Target, the DUF2218 domain-containing protein from Aurantimicrobium: MSDFTLSEHADISIERPERYGKQLASHISHKTEVSEIEGGWQAKIRTGEGKILPQTETLVLEAQAHDEETLAIVKDVLEHHLRKFAAKLEPFDVHWEKTSEV

Starting antibody Fv, numbered sequentially along each chain: VH: EVQLVESGAEVKKPGSSVKVSCKASGDTFSTRVFSWVRQAPGQGLEWMGGIYPGFGLTNYAQKFQGRVTITADESTSTAYMELSSLRSEDTAVYYCAREAARDLETGRSIFALDVWGQGTTVTVSS VL: QSALTQPASVSGSLGQSVTISCTGSSSNIGGGGYVSWYQQHPGKAPNLMIYDTTRASGVSNRFSGSKSGNTASLTISGLQAEDEADYYCSSLDSSNNYVFGGGTKLTVL

Predicted structure:
Amino acid sequence: MSDFTLSEHADISIERPERYGKQLASHISHKTEVSEIEGGWQAKIRTGEGKILPQTETLVLEAQAHDEETLAIVKDVLEHHLRKFAAKLEPFDVHWEKTSEV
Amino acid sequence: EVQLVESGAEVKKPGSSVKVSCKASGDTFSTRVFSWVRQAPGQGLEWMGGIYPGFGLTNYAQKFQGRVTITADESTSTAYMELSSLRSEDTAVYYCAREAARDLETGRSIFALDVWGQGTTVTVSS
Amino acid sequence: QSALTQPASVSGSLGQSVTISCTGSSSNIGGGGYVSWYQQHPGKAPNLMIYDTTRASGVSNRFSGSKSGNTASLTISGLQAEDEADYYCSSLDSSNNYVFGGGTKLTVL
């Protein structure tokens, strides 16, 4: 969705990305509206948006917002809870990058 | 320096509720996880639940599910724990505690409670 | 009953070393679970000493943590009088909620 001014994503190497993605989406849905979309889930987080997009061997998280403060919260909601659910896995890096416009 | 300052001691009757506050310093309140941990006299530490204030997402220990409500007010940087249907065995010191931040140099999460409030004594007696 | 089992008490003499154990299961410590250690002096709030195997900021190198299988250990070397306190281990359970051990009272002889 292209009306947000800020967008970042993280491509995370993690085992069973669909299982952890589903767990993350399910937990967030207790607090806010979470919709299934092609390739994963989309969650409304404050005035911003998070996407949880499992791939074959990675989990892609997207964060979008209209300001840096909201973007930081969207990113942290997604990353913090993923790390908590995957606490027993080998440590994995989460590296947020600006999403290129196309 | 970051501190967690809790509300004062309370004396309550069985069947009532108590709400303890925990005021945090700093501008990072919304993205830090806060937990509530209690300690009955002569007993060990017992985790009750926690909150991520920026989104209001909560987790509760099974033992307290249905009796505990944890909330946060971002405008005052204050977390709250309310325990209902009090019994004498709820007499304890109630601590708030903050989950450690990610290590900025490595980016790793730390699943530990690094800053603690001074504790709030709640006494439940007839 | 706590999901993490600690001895009720341990003792050691000044200058010696002691080790406090914390035994859980595959649902918490086992399988690479996180472990942390807290020190609590009488009438005071707990104080974080070790997270996983790393000392918290400002904690003396006399304190070290290790884990193997379902068991974590806190070792305190060069015992000093001020080390006399209660010690708690903590981990995450299968629901990723914090759990605490029952606590160990350390007496310095």

All structures and binding effects described here are computed predictions, and none is an experimental measurement.

## Design 1: heavy-chain L57D

With heavy-chain L57D, predicted binding is much stronger than for the starting Fv. The leucine, in CDR-H2, rests against target H27, K31 and H81, a polar group with which its side chain cannot form hydrogen bonds. Aspartate stays against H81 and hydrogen bonds to both histidines, and its negative charge probably suits the nearby lysine.

Heavy-chain Y52 also gains hydrogen bonds to the backbone of target D76 and V77, while a few packing contacts shift or disappear. Better polar pairing is the likely source of the gain. This becomes the working design.

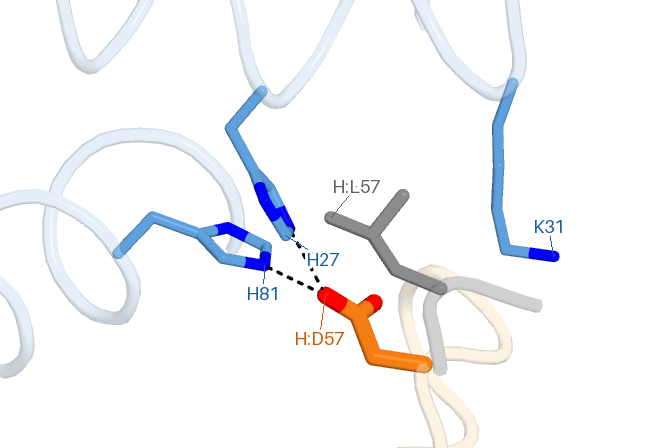
Heavy-chain L57D, with the old side chain in gray, the new one in orange, and target H27, K31 and H81 in blue. Only one of the repeated predictions is pictured each time, with dashes for its possible hydrogen bonds; the text goes by what most predictions agree on, which may be fewer bonds.

## Design 2: heavy-chain F55Y

Heavy-chain F55Y gives a large predicted loss. In CDR-H2, the phenylalanine sits among target I28, K31, T32, V77 and H81. Tyrosine keeps all of these but T32 and adds a hydrogen bond to the I28 backbone. That bond may not repay the cost of fitting a larger, more polar side chain into a partly hydrophobic pocket. The working design keeps phenylalanine.

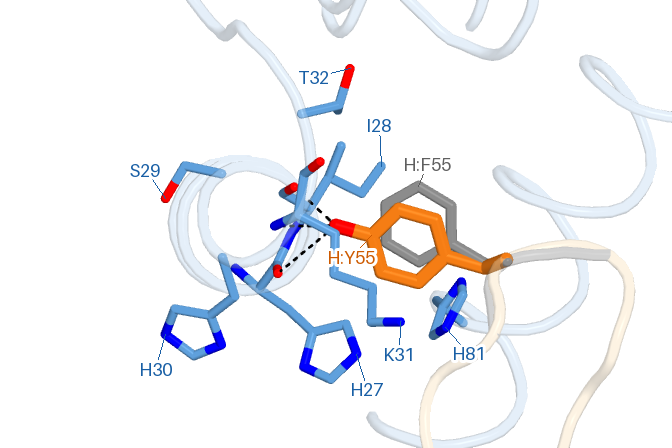
Heavy-chain F55Y beside target H27 through T32 and H81.

## Design 3: heavy-chain A101K

Heavy-chain A101K is expected to enhance affinity. The alanine in CDR-H3 has no lasting contact with the target, whereas the long, positive lysine reaches target D76 and forms a salt bridge. No other contact changes, so this charge pair plausibly accounts for the gain. A101K joins L57D in the working design.

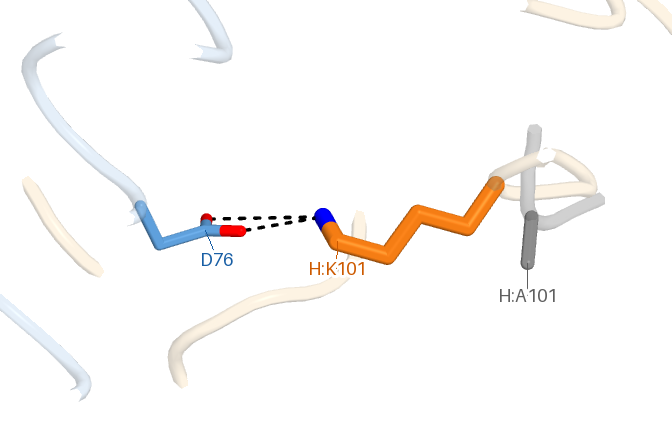
Heavy-chain A101K with target D76.

## Design 4: light-chain S27W

Light-chain S27W leaves predicted binding about the same. This CDR-L1 serine only grazes target K88, and tryptophan does no more. A large aromatic ring generally needs a surface to lie against, and it appears to find none here. The change is not kept.

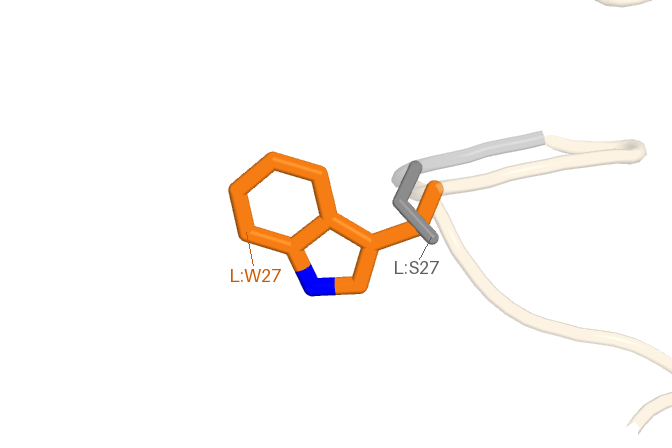
Light-chain S27W, with no target residue near enough to be drawn.

## Design 5: heavy-chain E99W

Predicted binding is much weaker with heavy-chain E99W. The CDR-H3 glutamate has only marginal contact with target K84, and tryptophan makes no consistent target contact. Elsewhere, heavy-chain D57 loses its packing against target H81, and light-chain N96 loses its hydrogen bond to the target K84 backbone.

The glutamate's direct contact is too slight to explain so large a loss. The bulky ring may disturb the surrounding loops, or the negative charge near K84 may matter. Glutamate stays.

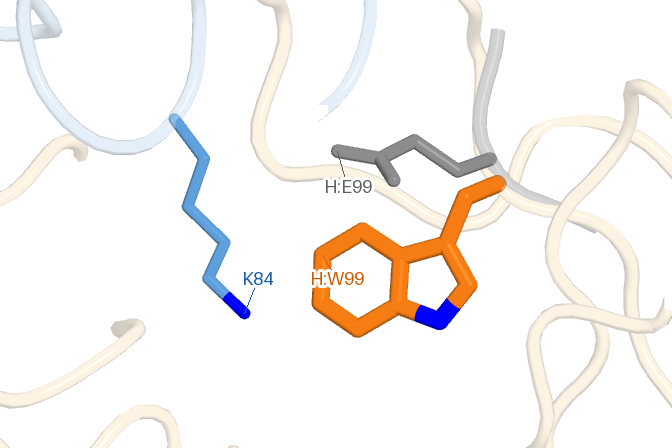
Heavy-chain E99W near target K84.

## Design 6: light-chain G31A

Light-chain G31A is about level with the working design by the score. Glycine and alanine at this CDR-L1 position both just brush target K88, so the added methyl group seems to meet nothing that helps or hinders. The working design is unchanged.

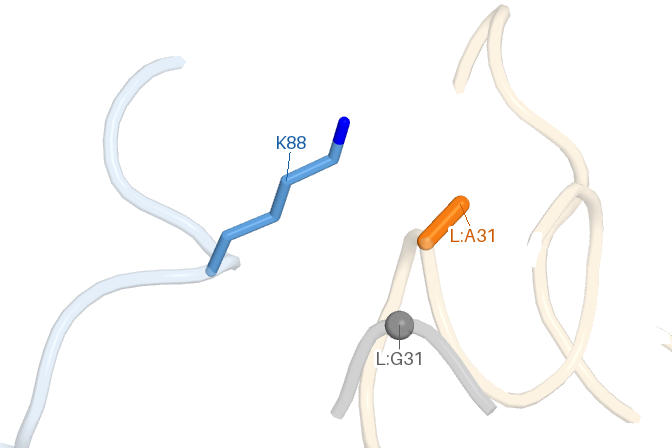
Light-chain G31A near target K88, with the old binder laid onto the new pose.

## Design 7: heavy-chain F55Y with K101 present

Heavy-chain F55Y, now made alongside A101K, again brings a large predicted loss. This time tyrosine hydrogen bonds to the backbone of target H27, I28 and K31, while again giving up the phenylalanine's contact with T32. Extra hydrogen bonds need not mean a better fit, since a buried hydroxyl must shed its water and find room. The change is dropped.

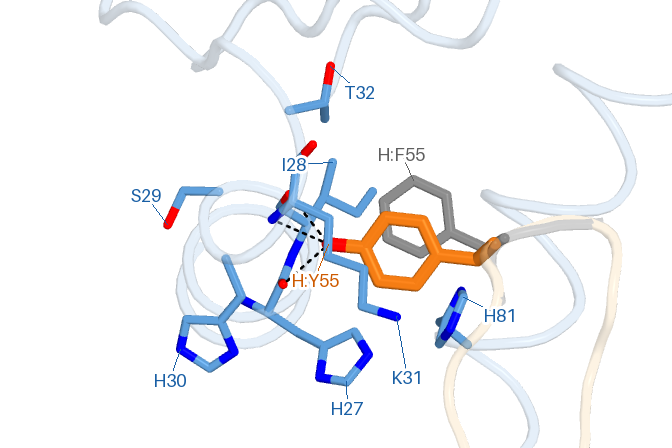
Heavy-chain F55Y with target H27 through T32 and H81.

## Design 8: light-chain N96T

Light-chain N96T makes little difference to predicted binding. The CDR-L3 asparagine hydrogen bonds to the backbone of target K84, whereas threonine simply leans against that residue. The backbones of light-chain S26 and G30 gain hydrogen bonds to target K88, and heavy-chain D57 loses its packing on target H81. These shifts may offset each other. Asparagine is retained.

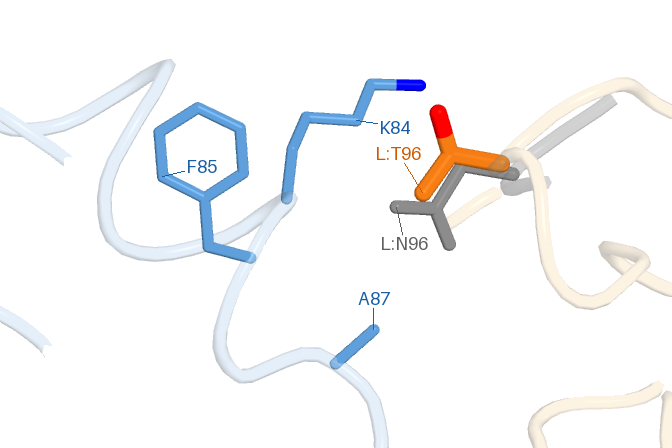
Light-chain N96T beside target K84, F85 and A87.

## Design 9: light-chain N28Q

Expected affinity is essentially unchanged by light-chain N28Q. Neither amide side chain holds a contact with the target from this CDR-L1 position, so the extra length apparently reaches no partner. The change is not carried forward.

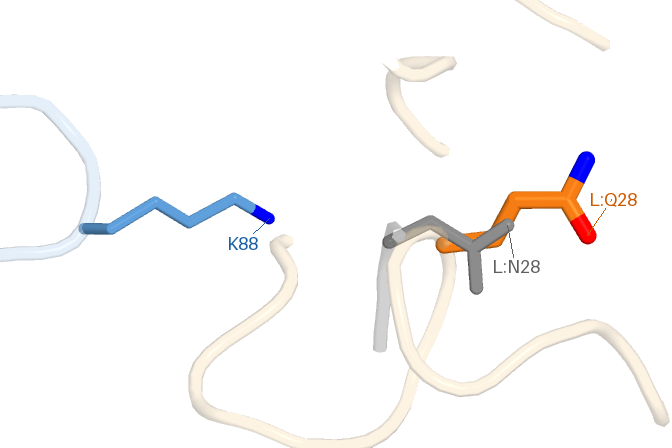
Light-chain N28Q with target K88.

## Design 10: heavy-chain F55L

Heavy-chain F55L produces a predicted gain. Leucine keeps the phenylalanine's contacts with target I28, K31, V77 and H81, though not T32, and neighboring heavy-chain D57 now also packs against target H27.

Taken with the tyrosine results, this suggests a pocket with limited room that prefers a compact nonpolar side chain. Tyrosine loses T32 too, so that contact alone cannot explain the ranking. F55L joins L57D and A101K in the working design.

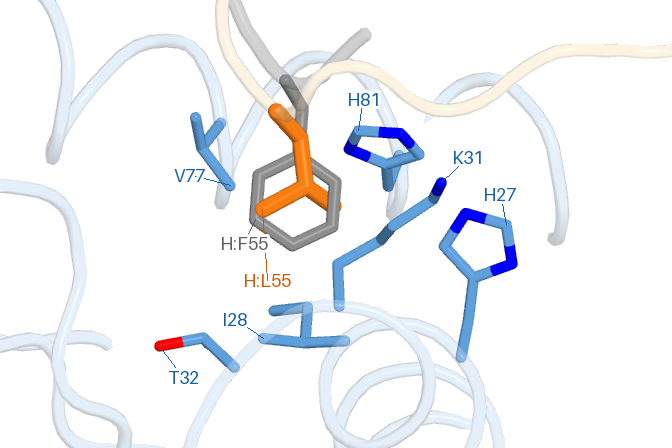
Heavy-chain F55L among target H27, I28, K31, T32, V77 and H81.

## Design 11: heavy-chain R102Q

Heavy-chain R102Q yields no clear predicted gain or loss. The CDR-H3 arginine forms a salt bridge with target E79 but also lies close to the positive target R83. Neutral glutamine hardly reaches either. Removing an attraction and a repulsion together probably leaves the balance where it was. Arginine stays.

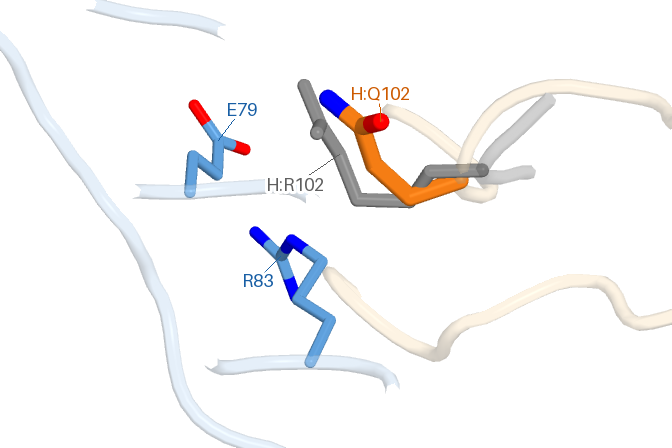
Heavy-chain R102Q with target E79 and R83.

## Design 12: light-chain Y34S

Predicted binding holds steady with light-chain Y34S. The CDR-L1 tyrosine makes only glancing contact with target A87, and the smaller serine has no persistent target contact. The ring therefore seems to add little to the interface. The working design keeps tyrosine.

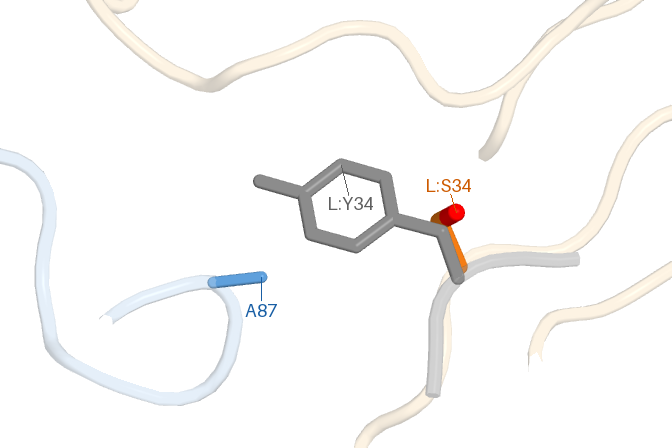
Light-chain Y34S near target A87.

## Design 13: light-chain G31K

Light-chain G31K is neither superior nor inferior by the score. Like glycine, lysine scarcely meets target K88. The backbones of light-chain S26 and G30 gain hydrogen bonds to K88, and light-chain Y34 settles against target A87, yet these additions bring no evident benefit. As with alanine here, the result suggests a tolerant position at the edge of the site. The change is set aside.

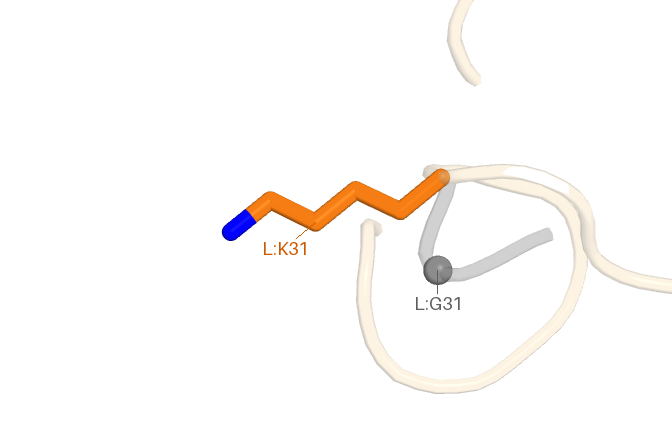
Light-chain G31K, with the old binder laid onto the new pose and no target residue close enough to be drawn.

## Design 14: heavy-chain G107Q

Heavy-chain G107Q is expected to leave affinity about where it is. The CDR-H3 glycine only skims target R83. Glutamine hydrogen bonds to R83 through both backbone and side chain, and lies against target D93. The new contacts do not explain the flat result, although ordering a flexible side chain and displacing water may cost as much as they return. Glycine is retained.

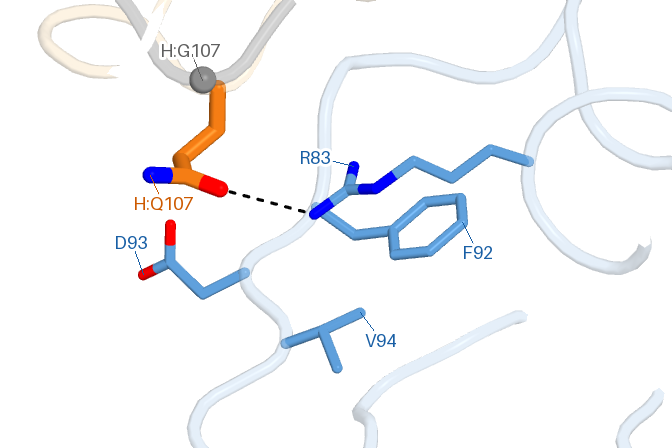
Heavy-chain G107Q with target R83, F92, D93 and V94.

## Design 15: heavy-chain Y52F

Heavy-chain Y52F is expected to reduce affinity. The CDR-H2 tyrosine hydrogen bonds to the side chain of target D76 and the backbone of D76 and V77, while its ring lies against V77, H80 and H81. Phenylalanine keeps that packing and also touches D76, but lacks the hydroxyl for those bonds.

New contacts from heavy-chain S30, V33 and G107 to target I73, H80 and R83, respectively, do not make up the difference. Unlike at heavy-chain position 55, a hydroxyl here appears to have both room and well-placed partners. Tyrosine stays.

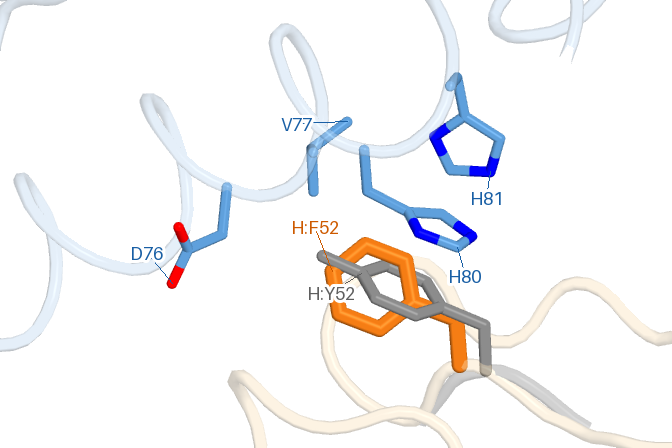
Heavy-chain Y52F against target D76, V77, H80 and H81.

## Final design

The best of the series is design 10, heavy-chain F55L + L57D + A101K, with the light chain unchanged. Its predicted binding is much stronger than that of the starting Fv, and its interface is modelled with confidence.

Sequence: VH: EVQLVESGAEVKKPGSSVKVSCKASGDTFSTRVFSWVRQAPGQGLEWMGGIYPGLGDTNYAQKFQGRVTITADESTSTAYMELSSLRSEDTAVYYCAREAKRDLETGRSIFALDVWGQGTTVTVSS VL: QSALTQPASVSGSLGQSVTISCTGSSSNIGGGGYVSWYQQHPGKAPNLMIYDTTRASGVSNRFSGSKSGNTASLTISGLQAEDEADYYCSSLDSSNNYVFGGGTKLTVL

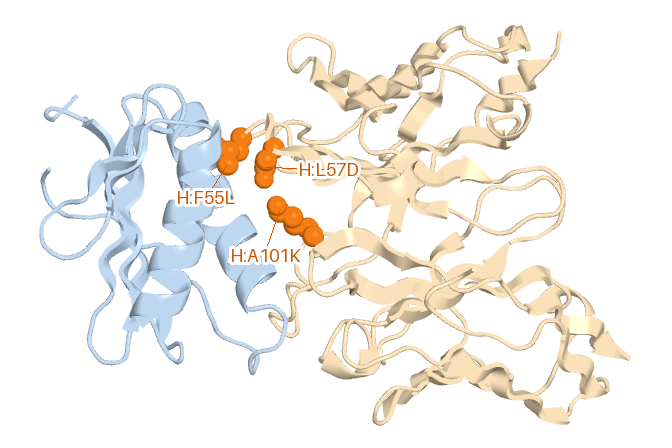
The whole final complex, with the target in pale blue, the binder in pale orange, and heavy-chain L55, D57 and K101 as orange spheres.

## What the target wants

The predictions favor an interface carried by the heavy chain, especially CDR-H2. Position 52 does better with tyrosine than phenylalanine, its hydroxyl bonding to target D76 and V77. Position 55 favors a compact hydrophobic side chain against target I28 and V77, with leucine ahead of phenylalanine and tyrosine far behind. Position 57 favors a short acidic side chain that pairs with target H27 and H81. In CDR-H3, position 101 favors a lysine that reaches target D76.

The predictions argue against tyrosine at heavy-chain 55, removing the hydroxyl at heavy-chain 52, and replacing heavy-chain E99 with a bulky tryptophan. The changes tried in the light chain and at heavy-chain 102 and 107 are about neutral, even when they add contacts. The modelled gains come from matching side-chain size and charge to the target surface around H27, I28, D76, V77 and H81.